Researcher: What surface does this minibinder cover? The target is an anti-sigma factor antagonist from Micromonospora: MGQHSDRFHVEITVGDQVVDVRAVGEIDIATVGSFRAALWAAPARPLLRLDLSGVRVLSAAAVRTLIAAHLRVRARGGELVLVDPDPVVARVLRAAGLHRVLPVRQSATVATAGVTELVPA

The 67-residue starting binder is: SREERRYRNLLRRADYVYRYVAKKDTPKGKKKKAKIRRLFEEIEANADDLDKVEKLLKEAEALVKKL

Modeller: The site is a mostly helical patch mixing nonpolar side chains with arginines. All structures and effects here are computational predictions, and real binding may differ.

Researcher: The starting binder has no reliable placement, so its contacts are unknown. Any binding benefit from R37K, in its second helix?

Modeller: No predicted benefit, no harm. The positive charge is conserved, placement stays uncertain, and the start remains the baseline.

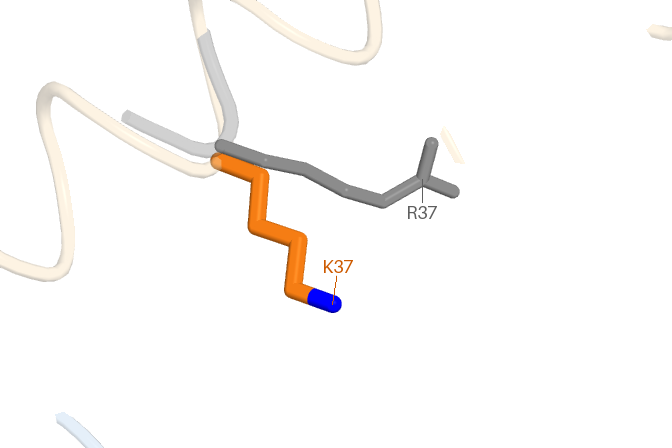
R37K, with no target residue near enough to draw; close-ups show old side chains gray, new ones orange and target residues blue. Dashes in these pictures mark polar contacts in a single prediction; the description keeps to bonds found in a majority of the models.

Researcher: Will L11Y and Y18D, in the first helix, let the binder engage more strongly?

Modeller: No, less strongly, by prediction. Without a dependable pose, contacts cannot explain why.

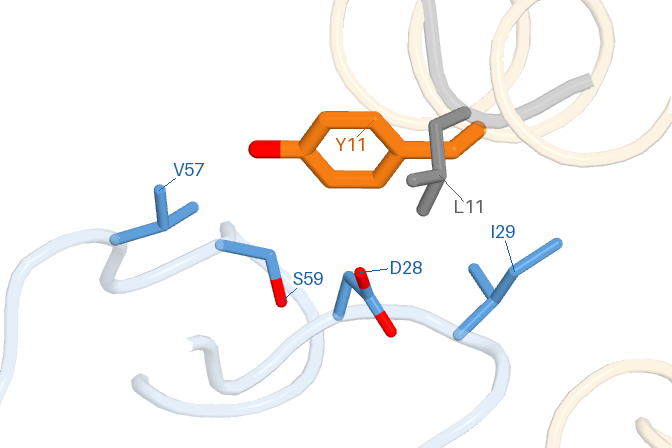
L11Y, with target Asp28, Ile29, Val57 and Ser59.

Researcher: Does a variant with E4D in the first helix, E44H in the second and D48N in a loop bind more tightly than the baseline?

Modeller: No, less tightly in the model, and its placement remains unresolved.

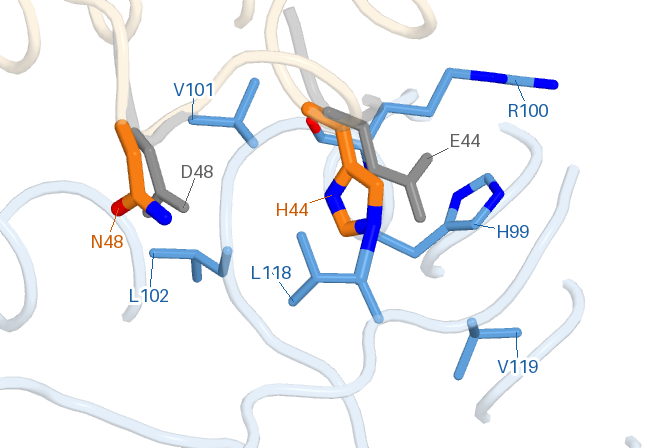
E44H and D48N, with target His99, Arg100, Val101 and Leu102.

Researcher: What does first-helix E3K, with loop mutations A47K and D48N, do to the interaction?

Modeller: The trio is predicted to loosen it. Added positive charge might suit an arginine-rich target poorly, but no trustworthy pose supports that.

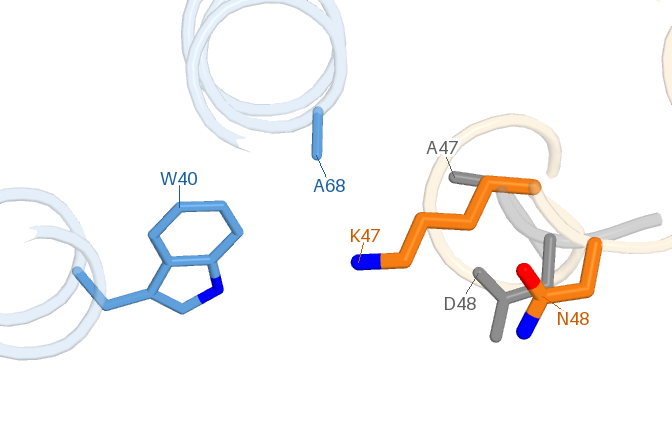
A47K and D48N, with target Trp40 and Ala68.

Researcher: Does Y18R, in the first helix, weaken the interaction?

Modeller: No, the predicted interaction tightens greatly, and this becomes the baseline. A defined pose emerges, with binder Arg18 against target Gly77. A flexible side chain may fit beside that loop better than a bulky ring.

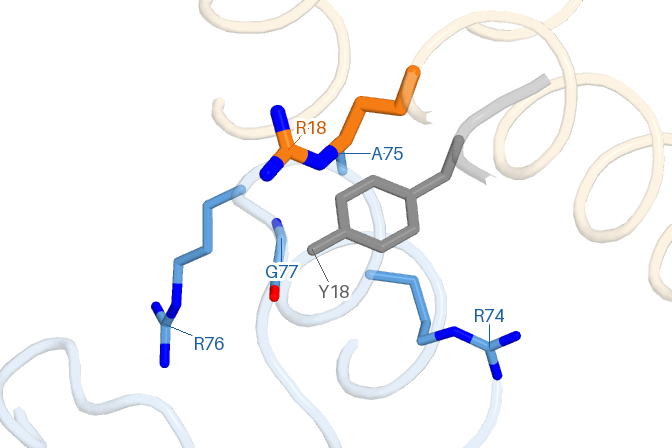
Y18R, with target Arg74, Ala75, Arg76 and Gly77.

Researcher: Binder Asp15, in the first helix, forms a salt bridge with target Arg74. Any benefit from D15L?

Modeller: None; it's a large predicted liability. The pose becomes uncertain, probably because leucine cannot pair with arginine's charge.

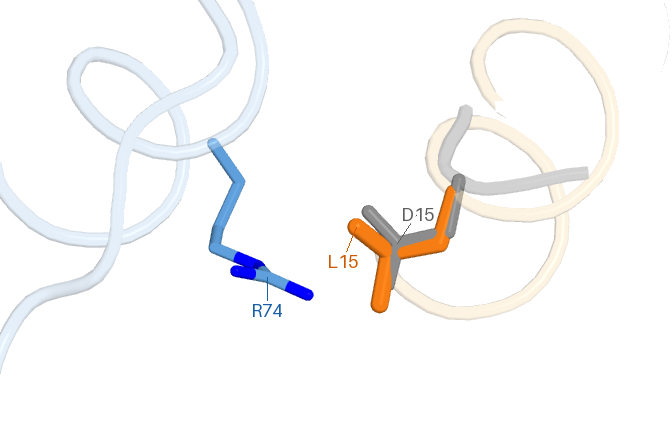
D15L, with target Arg74.

Researcher: Binder Arg18 touches target Gly77. Will R18I strengthen engagement?

Modeller: No, weaker engagement is expected. Ile18 rests against target Arg74 instead, perhaps lacking the reach for the loop. The pose survives, suggesting that removing tyrosine supplies part of the earlier gain.

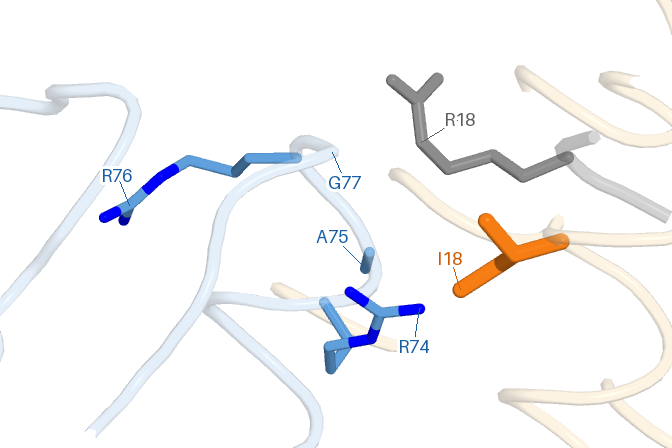
R18I, with target Arg74, Ala75, Arg76 and Gly77.

Researcher: Binder Glu4 touches target Ala96 and Gly97, hydrogen-bonding to the latter's backbone, while Asp15 pairs with target Arg74. Does the E4S, D15Y variant bind more tightly?

Modeller: No, far less tightly in the prediction, with no settled placement. Losing the salt bridge again is a plausible cause, though E4S may contribute.

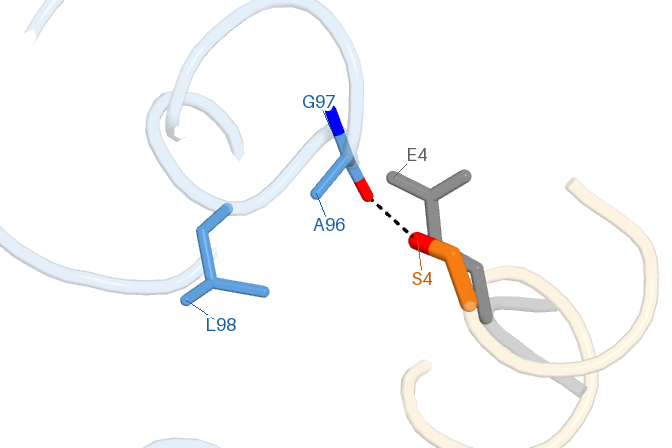
E4S, with target Ala96, Gly97 and Leu98.

Researcher: Binder Leu11 nestles among target His70, Leu71, Arg74 and Val101, and Phe40, in the binder's second helix, meets target Ala75. What do L11S and F40M do?

Modeller: They sharply loosen the modelled interaction, leaving no clear pose. Small, polar serine probably cannot fill leucine's place, but the two mutations aren't separated.

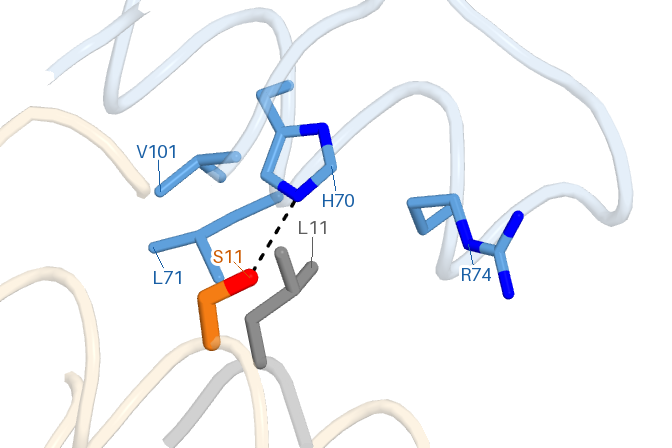
L11S, with target His70, Leu71, Arg74 and Val101.

Researcher: Does F40Q alone, at that contact with target Ala75, weaken the interaction?

Modeller: Yes, severely, according to the prediction, and placement becomes unreliable. Alanine's methyl group likely favors a nonpolar ring over a polar amide.

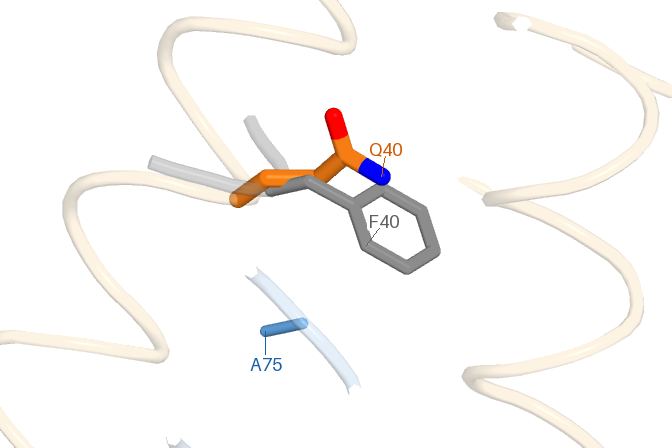
F40Q, with target Ala75.

Researcher: Binder Glu4 meets target Ala96 and Gly97; binder Glu44 touches target Arg72 and forms a salt bridge with Arg76. Any benefit from E4F with E44Q?

Modeller: Yes, a large predicted benefit, and both join the baseline. Phe4 lies against target Gly97 and Leu98. Gln44 touches target Arg72, Ala75 and Arg76, with its backbone hydrogen-bonded to Arg72. Added nonpolar burial may outweigh the lost salt bridge and binder Leu11's lost contact with target Val101, but neither mutation can take sole credit.

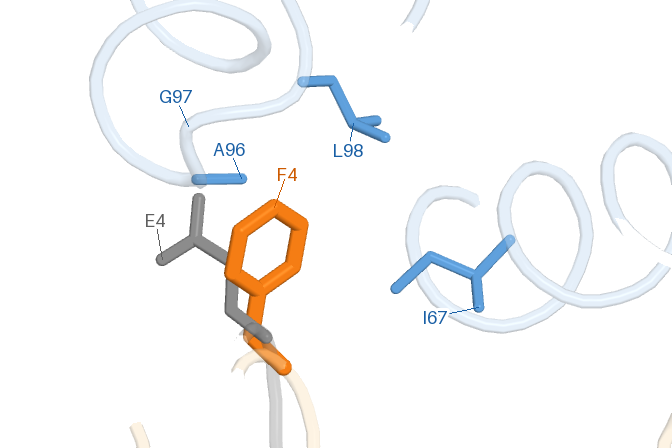
E4F, with target Ile67, Ala96, Gly97 and Leu98.

Researcher: Binder Tyr7, in the first helix, contacts target Ile67, Leu71, Leu98 and Val101 and hydrogen-bonds to His70. Binder Phe4 covers target Gly97 and Leu98, and Arg18 now hydrogen-bonds to target Arg74's backbone. Will F4N, Y7L and R18Y strengthen engagement?

Modeller: No, computed engagement is far weaker, with no credible pose. Stripping two rings from the nonpolar patch could be responsible, as could restoring Tyr18.

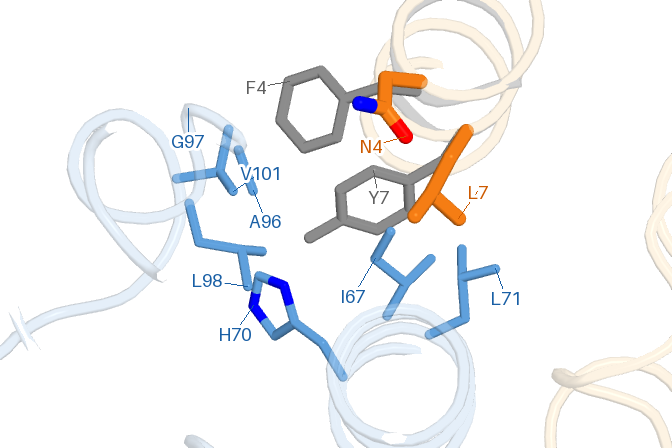
Y7L and F4N, with target Ile67, His70, Leu71, Gly97, Leu98 and Val101.

Researcher: Beside Tyr7, binder Leu11 contacts target His70, Leu71 and Arg74, while Leu50, in the binder's third helix, grazes Leu71. Does the Y7F, L11I, L50Y variant bind more tightly?

Modeller: No, less tightly, as modelled. Phe7 keeps much of the packing but loses target Leu98 and the hydrogen bond to His70. Ile11 keeps the same partners, Tyr50 brushes target Ile67, and binder Ala47 and Val53 gain contact with target Leu71. The missing hydroxyl may matter, though it isn't tested alone.

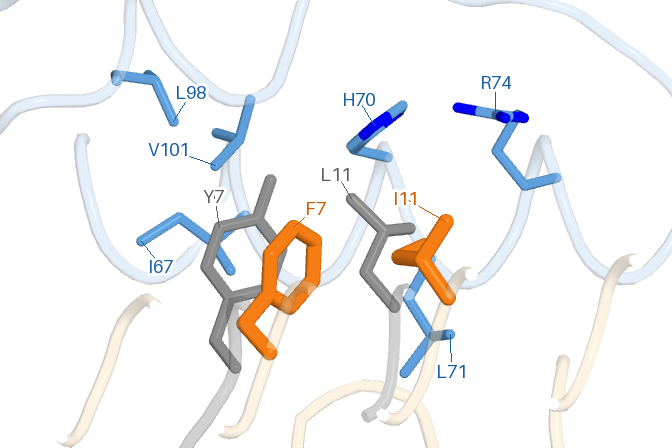
Y7F and L11I, with target Ile67, His70, Leu71, Arg74, Leu98 and Val101.

Researcher: Binder Lys55, in the third helix, has no lasting target contact. What does K55A do?

Modeller: Nothing notable; the predicted interaction holds. Alanine makes no consistent contact either, which probably explains it. The baseline keeps lysine.

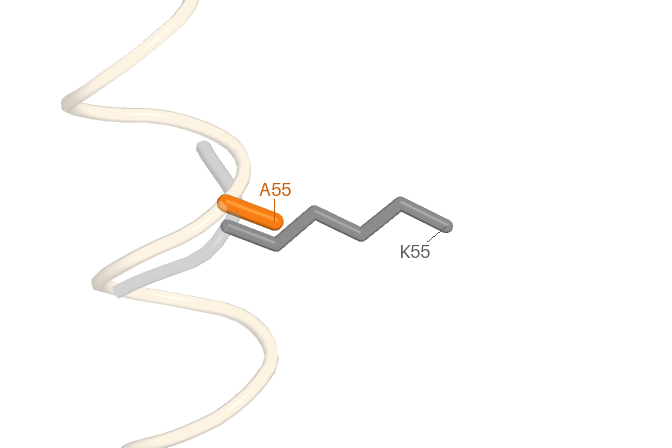
K55A, with no target residue near enough to draw.

Researcher: Binder Arg6 and Tyr20 in the first helix, and Glu41 in the second, also lack lasting contacts. Do R6Q, Y20R and E41K weaken the interaction?

Modeller: No, it's predicted to tighten, and all three enter the baseline. None of the new residues holds onto the target. Binder Arg19 no longer sits near the like-charged target Arg74, and Gln44 loses its backbone hydrogen bond. Less repulsion might help, but the Y7F-containing variant shares that relief, so contacts don't settle the cause.

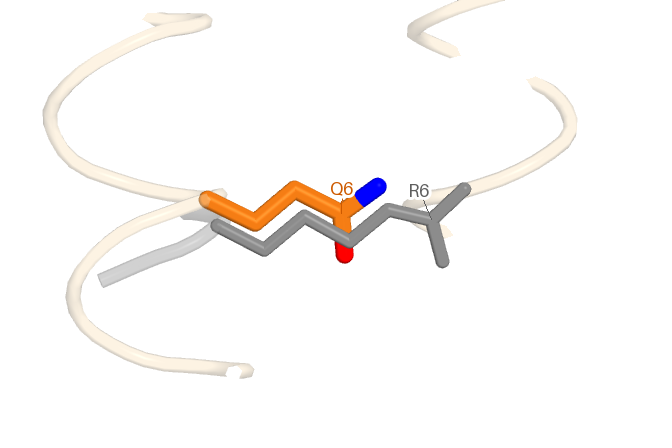
R6Q, with no target residue near enough to draw.

Researcher: Binder Asp15 pairs with target Arg74, and Ala47, in the binder's loop, sits against target Ala68 and Arg72. Any benefit from D15A with A47R?

Modeller: None; together they're a major predicted liability, and the pose becomes doubtful. Alanine cannot form the salt bridge, and Arg47 may crowd or repel target Arg72.

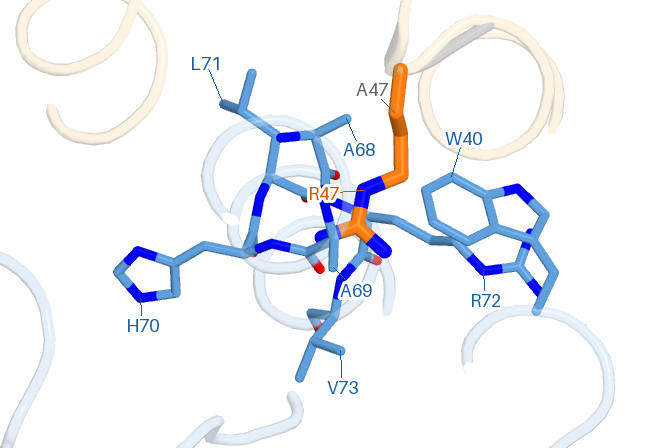
A47R, with target Trp40, Ala68, Leu71 and Arg72.

Researcher: Which design comes out best?

Modeller: The one carrying E4F, R6Q, Y18R, Y20R, E41K and E44Q, predicted to bind far better than the start, with a confidently modelled interface: SREFRQYRNLLRRADYVRRRVAKKDTPKGKKKKAKIRRLFKEIQANADDLDKVEKLLKEAEALVKKL

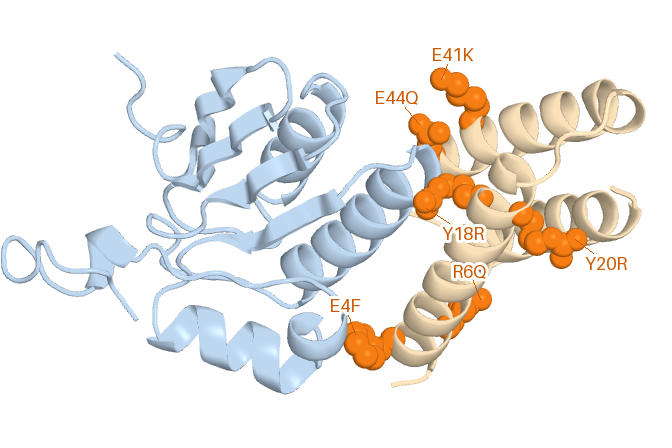
The final complex, with the target pale blue, the binder pale orange and side chains that differ from the start as orange spheres.

Researcher: What does this target want from a binder?

Modeller: The predictions favor a first helix with Phe4, Tyr7 and Leu11 covering the nonpolar patch around target Ile67, Leu71, Leu98 and Val101, and the tyrosine hydrogen-bonding to target His70. Further along, they favor acidic Asp15 opposite target Arg74, and a long Arg18 reaching that residue's backbone and target Gly77.

Elsewhere on the binder, they favor nonpolar Phe40 over target Ala75. The best design also sets neutral Gln44 against target Arg72 and Arg76, small Ala47 beside target Ala68, and acidic Asp48 in a salt bridge with target Arg36, though none of these three is tested alone.

They argue against tyrosine or isoleucine at binder position 18, glutamine at 40 and removing the acid at 15. Less certainly, since those mutations come in groups, they discourage small polar residues at 4 or 11, replacing Tyr7, and long basic side chains at 47.